Client: My target is an ArsR family transcriptional regulator from Halobacteriales: MSPPEGDLATPPLAQVFVYPARVKFLAVLADNPNESFSATELAEHAGTAASTWTSHRDDLLELELVDEIDTEGAYSEYSLAPTAHAQLLRQLSEDLDAVLYELNDPVSDAIGGFAQ

The starting nanobody is: EVQLVESGGGLVQPGGSLRLSCAASGFTFSDYDMYWVRQAPGKGLEWVATINKDGDKKYYVDSVKGRFTISRDNAKKSLYLQMNSLRAEDTAVYYCARTGPHDPDSPRRRSLFGYRGQGTLVTVSS

Structure prediction before any mutation:
């Protein structure tokens, strides 16, 4: 019987980003850093079911990547957290957008797409 | 009707200090997180600081950390920004802000800064 593996931790980035749905939610929020979304709106923009958001909500709040905003209504809304690590994620997304724009330039994309 | 009125701006030399105030009315102030945002000449809105409704969590953009302090007094329905060690790049119109209205019938989302006052001008110049 193998000993417990409790001391070998998955690297933090892998732990956080192993779920494609989390990346989708965070991308929506990072692209709209000054806005908040209902659960339904966030799932719709991310292209997921609302239940998928519910499955990841508490972990993203605990990680302080997402903030929960109380509203006048019966619903909570969610925004990118103002924490340093959430804002680094926003900055990374902006920087990658510029890199991807250069790689996906119509001339570059046409040449690259034919080779692949 | 949500109203936010900023005051305390002015002309100050580099290294100086100012204290901005925001008087809130038309909503239950203690139910809302509050924000300071600023707009430098010819620039877009920049988030500066956040304080949660209870006042025990405060966040700042990196460029102002250690120099600015956000605070609130829920009994007086007031938000404050203490600005120390001011620099030329802090020159802007400063707004206090609250989350704006929501439109559930479209892909439109709620702006974190949808309600703002008229702003108060801070000019840092020698």

How does it sit on the target?

Consultant: Numbering each chain sequentially, the binder's CDR3 pairs with a target loop, Arg110 and Leu112 bonding backbone to backbone with target Ser36 and Asn34. Binder Lys53, Arg109 and Arg110 form salt bridges to target Asp70, Glu35 and Glu77 respectively, while framework Trp47 and CDR2 Tyr59 rest against target Pro82. All structures and binding effects here are computed, not measured.

Client: Call the best design so far the parent. Does mutating tyrosine 59 to glutamine make it bind less or more avidly?

Consultant: Far less avidly, by prediction. The binder's tyrosine lies against target Pro82 and Thr83, and with glutamine no reliable pose emerges. A flexible amide probably cannot replace an aromatic face against proline.

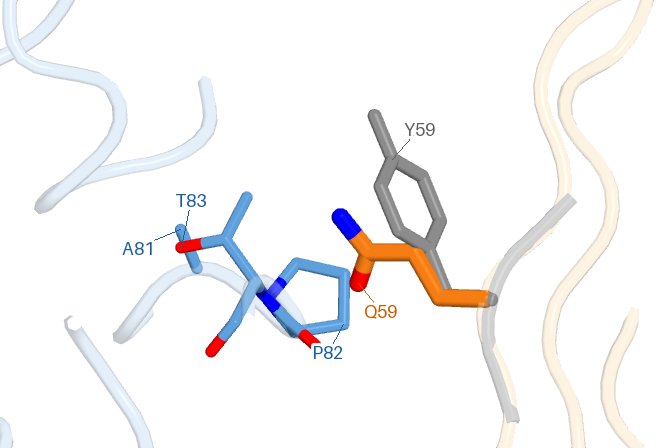
Tyrosine 59 to glutamine is overlaid on the parent's pose, with the old side chain gray, the new one orange, and target Ala81, Pro82 and Thr83 blue. Here and below, any dashes link polar atoms that lie close in one sampled model; the discussion ignores those that don't recur across predictions.

Client: Does aspartate 103 to isoleucine make this a weaker binder?

Consultant: Yes, it is predicted to be much weaker, with no dependable placement. This CDR3 aspartate has no steady target contact, so the contacts don't explain the loss.

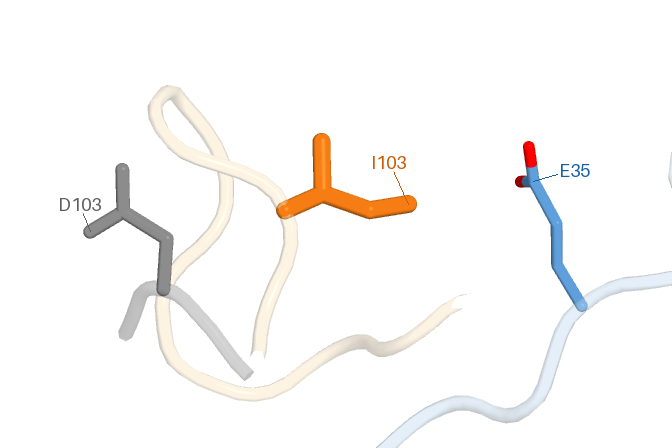
Aspartate 103 to isoleucine is overlaid on the parent's pose, with target Glu35.

Client: True or false: arginine 109 to glycine would outperform the parent.

Consultant: True, in the prediction, and it becomes the parent. The CDR3 arginine bridges to target Glu35, hydrogen-bonds to Asn32 and leans on Phe37. Glycine trades these for a backbone hydrogen bond to Glu35. Meanwhile, binder Arg108 takes over the salt bridge, and the backbone of binder Pro107 bonds to target His45. Glycine's flexibility may let the loop settle more comfortably.

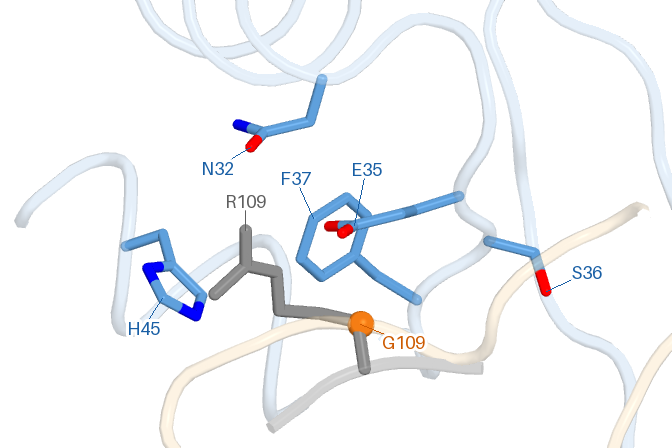
Arginine 109 to glycine is shown with target Asn32, Glu35, Phe37 and His45.

Client: How would you describe the impact of arginine 110 to proline?

Consultant: Strongly negative, as modelled, leaving no credible pose. In the parent, this CDR3 arginine bridges to target Glu77 and hydrogen-bonds to Tyr75 and the Ser36 backbone. Proline lacks both the charge and a backbone amide hydrogen, and either loss could matter.

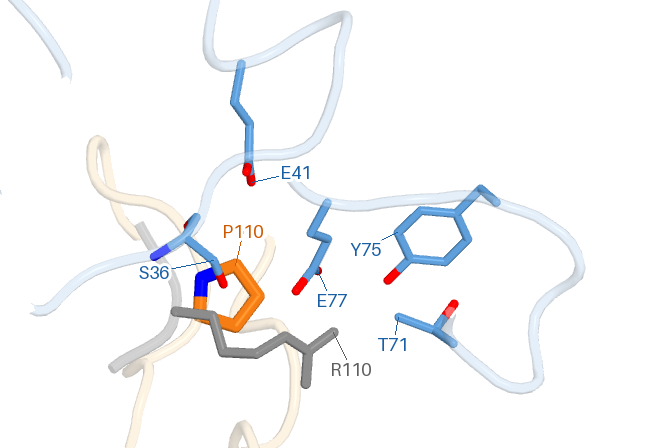
Arginine 110 to proline is shown with target Ser36, Tyr75 and Glu77.

Client: Is leucine 112 to glycine deleterious?

Consultant: Yes, severely so in the prediction. The binder's leucine nestles against target Asn34, Glu35 and Ser79, and without it the complex is uncertain. Glycine could still make the backbone bond to Asn34 in principle, which suggests that the side chain helps hold this segment in place.

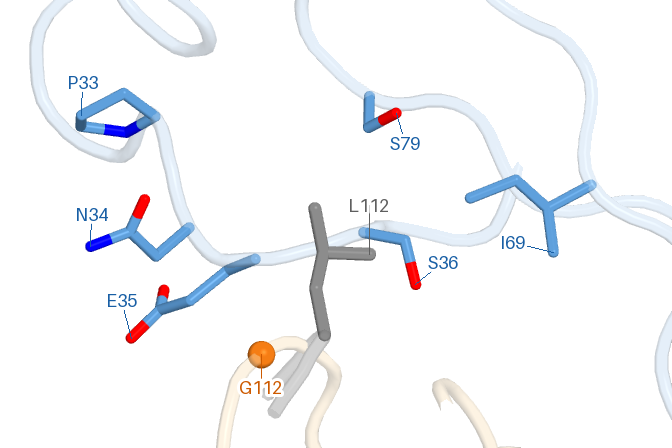
Leucine 112 to glycine is overlaid on the parent's pose near target Asn34, Glu35 and Ser79.

Client: Does the serine 111 to tyrosine variant bind less or more avidly than the parent?

Consultant: It is expected to bind far less avidly. This CDR3 serine only grazes target Asn34 and Glu35, yet tyrosine yields no trustworthy pose. Between two backbone-bonded neighbours, there may be no room for a ring.

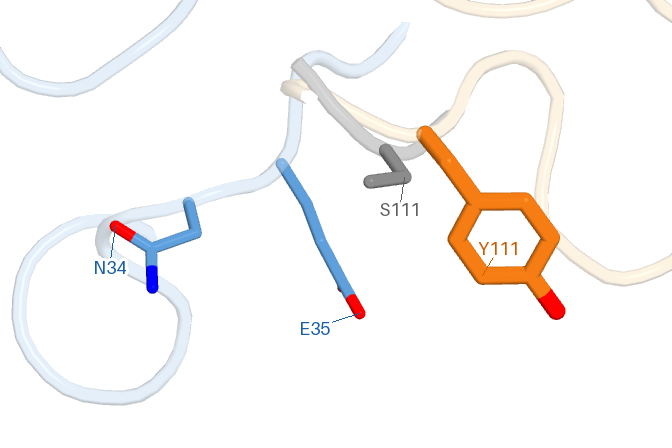
Serine 111 to tyrosine is overlaid on the parent's pose beside target Asn34 and Glu35.

Client: I wonder whether arginine 110 to asparagine weakens binding.

Consultant: Yes, predicted binding falls sharply, and no clear pose remains. Asparagine retains an ordinary backbone but is short and neutral, so it presumably cannot replace arginine's links to target Glu77 and Tyr75.

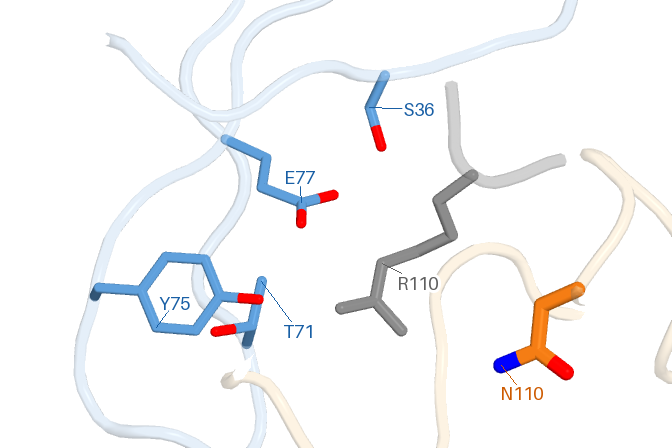
Arginine 110 to asparagine is overlaid on the parent's pose near target Ser36, Tyr75 and Glu77.

Client: True or false: leucine 112 to glutamate would outperform the parent.

Consultant: False, it is predicted to underperform badly, without a settled pose. Where leucine fits against target Asn34, Glu35 and Ser79, glutamate would bring negative charge to a patch that already has some, probably causing repulsion.

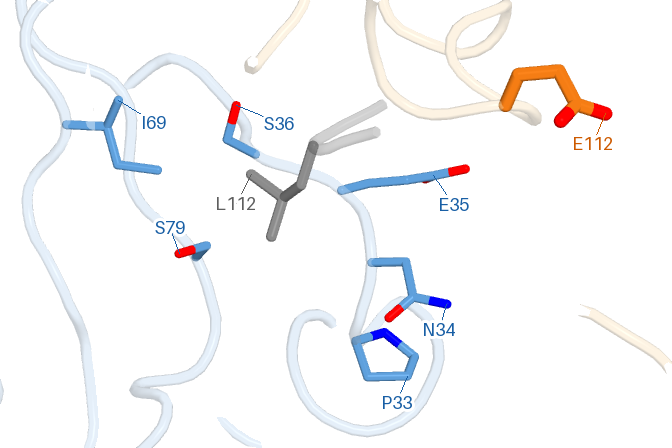
Leucine 112 to glutamate is overlaid on the parent's pose near target Asn34, Glu35 and Ser79.

Client: What is the impact of arginine 98 to asparagine?

Consultant: Very negative, according to the prediction. This arginine at the base of CDR3 forms a salt bridge with target Glu72, and the variant cannot be placed reliably. Losing that charge pair is a plausible cause.

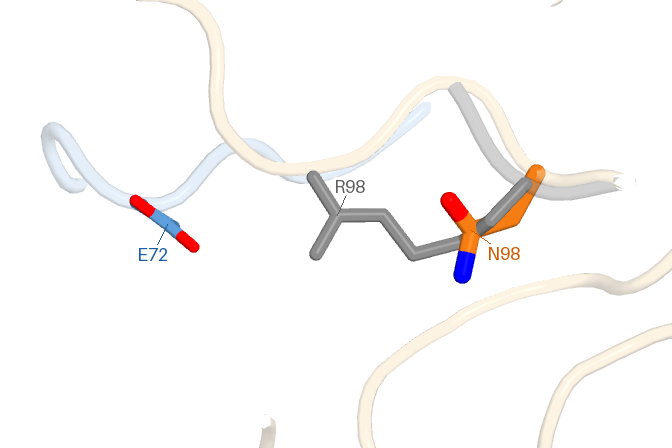
Arginine 98 to asparagine is overlaid on the parent's pose beside target Glu72.

Client: Is histidine 102 to arginine deleterious?

Consultant: Yes, it is computed to be deleterious. The CDR3 histidine hydrogen-bonds to target Glu41, whereas arginine bridges to both Glu41 and Glu77. However, binder Arg108 loses its packing against target Glu35, binder Gly109 its bond to that glutamate, and binder Arg110 its bond to target Tyr75. The new charge pairs seem to cost the loop its fit.

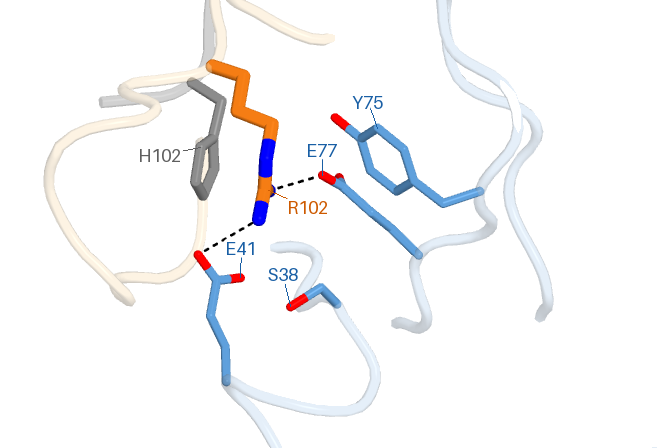
Histidine 102 to arginine is shown with target Glu41, Tyr75 and Glu77.

Client: With leucine 112 to isoleucine, is binding less or more avid?

Consultant: Far less avid in the model, with no convincing pose. Isoleucine is similarly hydrophobic but branches nearer the backbone. Together with the glycine and glutamate trials, this suggests that the fit against target Asn34, Glu35 and Ser79 depends on leucine's shape.

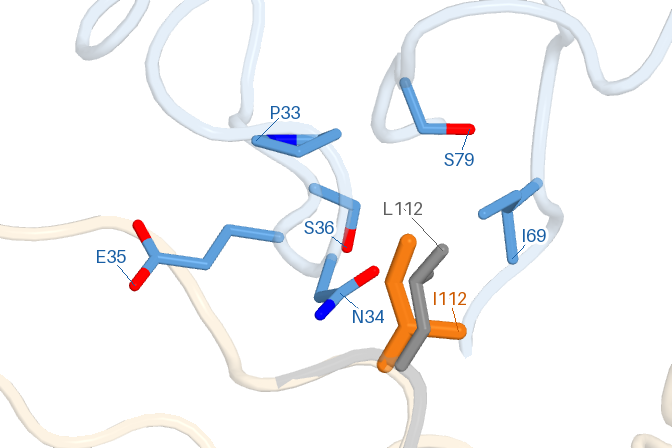
Leucine 112 to isoleucine is shown with target Asn34, Glu35 and Ser79.

Client: Does arginine 108 to alanine make a weaker binder?

Consultant: Not weaker; it is predicted to be stronger, and joins Gly109 in the parent. The CDR3 arginine lies against target Glu35 and bridges to it, while alanine just brushes Glu35 and Phe37. The contacts alone don't explain the gain, though an exposed salt bridge may not repay the cost of immobilising a long side chain.

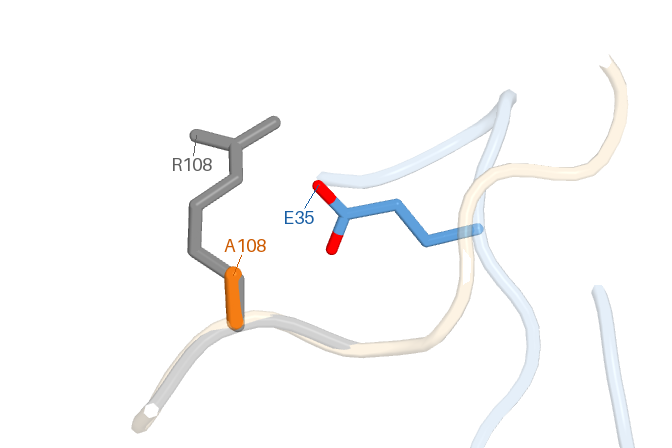
Arginine 108 to alanine is shown with target Glu35.

Client: True or false: histidine 102 to arginine would outperform this new parent.

Consultant: False, it is predicted to fall far short. Arginine again replaces the hydrogen bond to target Glu41 with bridges to Glu41 and Glu77, and again binder Gly109 and Arg110 lose their bonds to target Glu35 and Tyr75. The penalty evidently doesn't require arginine at binder position 108.

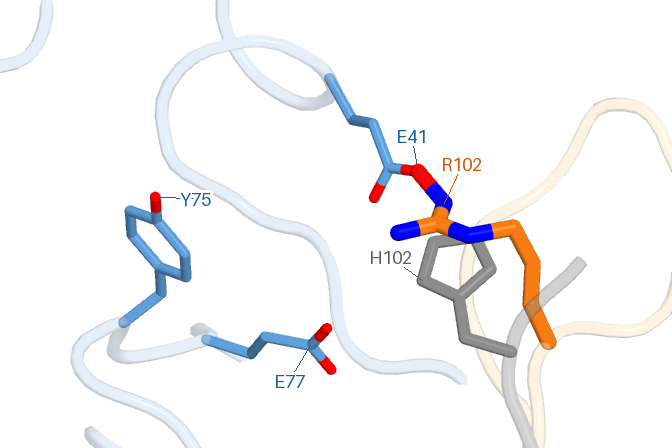
Histidine 102 to arginine appears with target Glu41, Tyr75 and Glu77.

Client: How would you describe the impact of lysine 53 to alanine?

Consultant: Strongly negative, by prediction. This CDR2 lysine bridges to Asp70 on a target strand, which alanine merely rests against. The pose shifts and binder Arg110 loses its bond to target Tyr75, so the charge pair may help orient the whole nanobody.

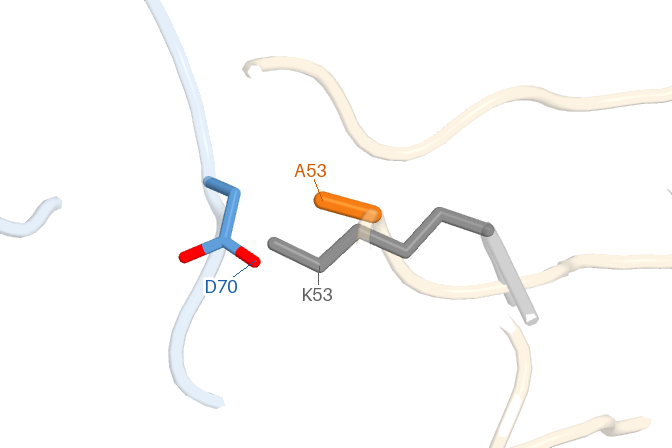
Lysine 53 to alanine is shown with target Asp70.

Client: Is arginine 110 to asparagine deleterious in the current parent?

Consultant: Yes, the computed loss is again large, and the pose unresolved. Alanine at binder position 108 apparently does nothing to make arginine's contacts with target Glu77 and Tyr75 dispensable.

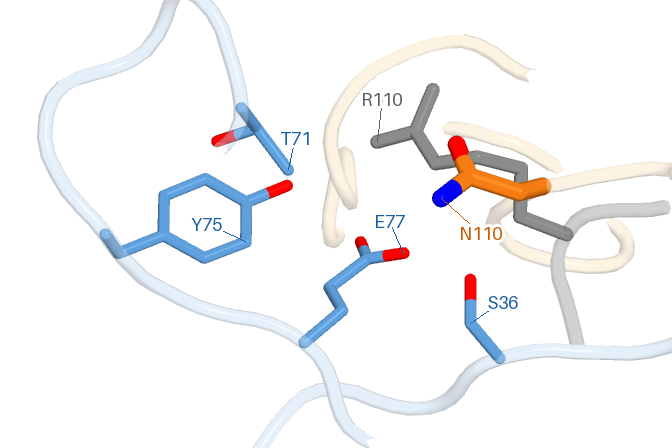
Arginine 110 to asparagine is laid onto the parent's pose with target Ser36, Tyr75 and Glu77.

Client: Does the asparagine 52 to lysine variant bind less or more avidly?

Consultant: More avidly, as modelled, so this mutation is carried forward too. The CDR2 asparagine has no lasting target contact. Lysine reaches a target strand, bridging to Asp67 and hydrogen-bonding to the Glu68 backbone. Its length and charge probably both suit this acidic stretch.

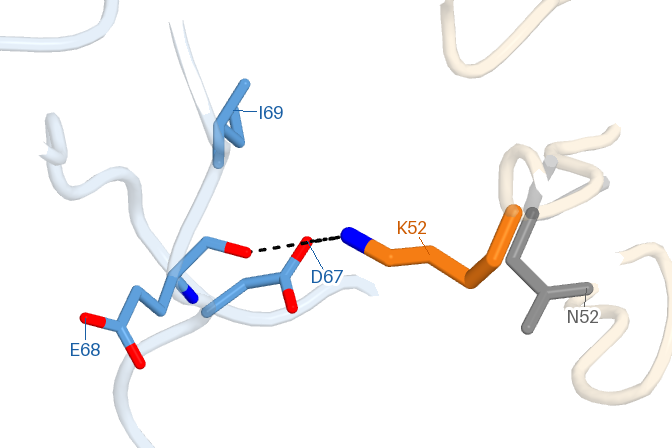
Asparagine 52 to lysine is shown with target Asp67, Glu68 and Ile69.

Client: Would arginine 110 to tyrosine make the binder weaker?

Consultant: Yes, much weaker in the prediction. Tyrosine keeps the backbone bond to target Ser36 and still lies against Glu77, but loses the Tyr75 bond and the bridges that this parent makes to Glu72 and Glu77. Binder Gly109 also lets go of target Glu35, though binder Ala108 gains packing against target Phe37. Bulk seems no substitute for charge here.

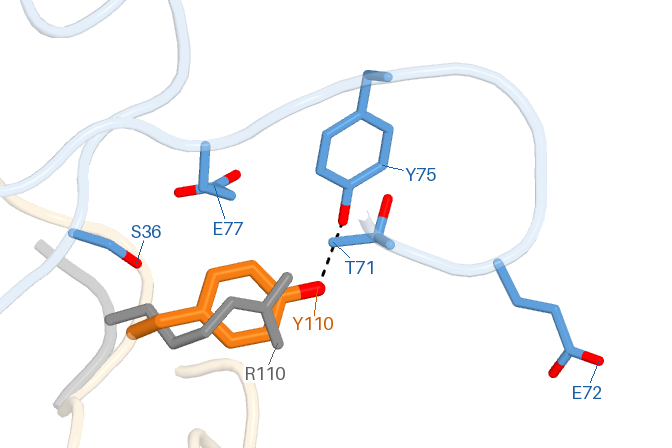
Arginine 110 to tyrosine is shown with target Ser36, Glu72, Tyr75 and Glu77.

Client: True or false: tyrosine 32 to arginine would outperform the parent.

Consultant: False, the two are predicted to roughly tie, and the parent stays. The CDR1 tyrosine only skims target Glu72, while arginine forms a salt bridge with it. That may add little because binder Arg110 already pairs with this glutamate.

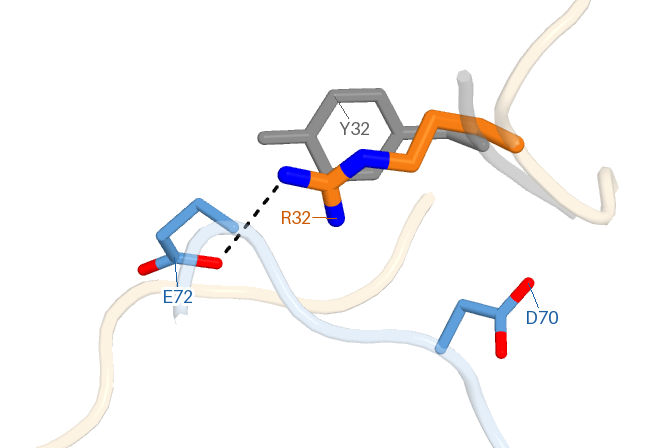
Tyrosine 32 to arginine is shown with target Asp70 and Glu72.

Client: Which design is best overall?

Consultant: The one combining arginine 109 to glycine, arginine 108 to alanine and asparagine 52 to lysine. It is predicted to bind far better than the start, with a confidently modelled interface: EVQLVESGGGLVQPGGSLRLSCAASGFTFSDYDMYWVRQAPGKGLEWVATIKKDGDKKYYVDSVKGRFTISRDNAKKSLYLQMNSLRAEDTAVYYCARTGPHDPDSPAGRSLFGYRGQGTLVTVSS

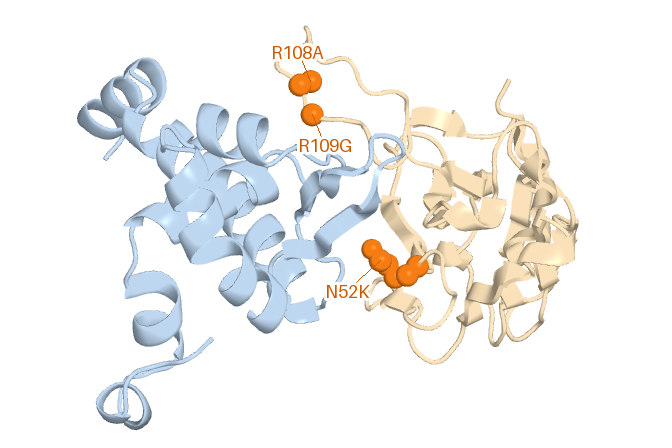
The whole complex shows the target in pale blue, the binder in pale orange, and side chains that differ from the start as orange spheres.

Client: What does this target want from a binder?

Consultant: The predictions favor long, positive side chains facing its acidic strands: binder Lys52 at target Asp67, Lys53 at Asp70, and Arg110 at Glu77 and nearby Glu72. They favor CDR3 backbone bonds to the target loop from Asn34 to Ser36, with binder Leu112 and Phe113 against Asn34 and small residues at binder positions 108, 109 and 111. The binder's aromatic Trp47 and Tyr59 cover target Pro82.

On the binder, they disfavor replacing Lys53, Tyr59, Arg98, Asp103, Arg110 or Leu112, the last even with isoleucine. Nor do they reward positive charge everywhere: arginine adds nothing evident at position 32 and does worse than the alternatives at 102, 108 and 109. A salt bridge appears to help only where it leaves the surrounding fit intact.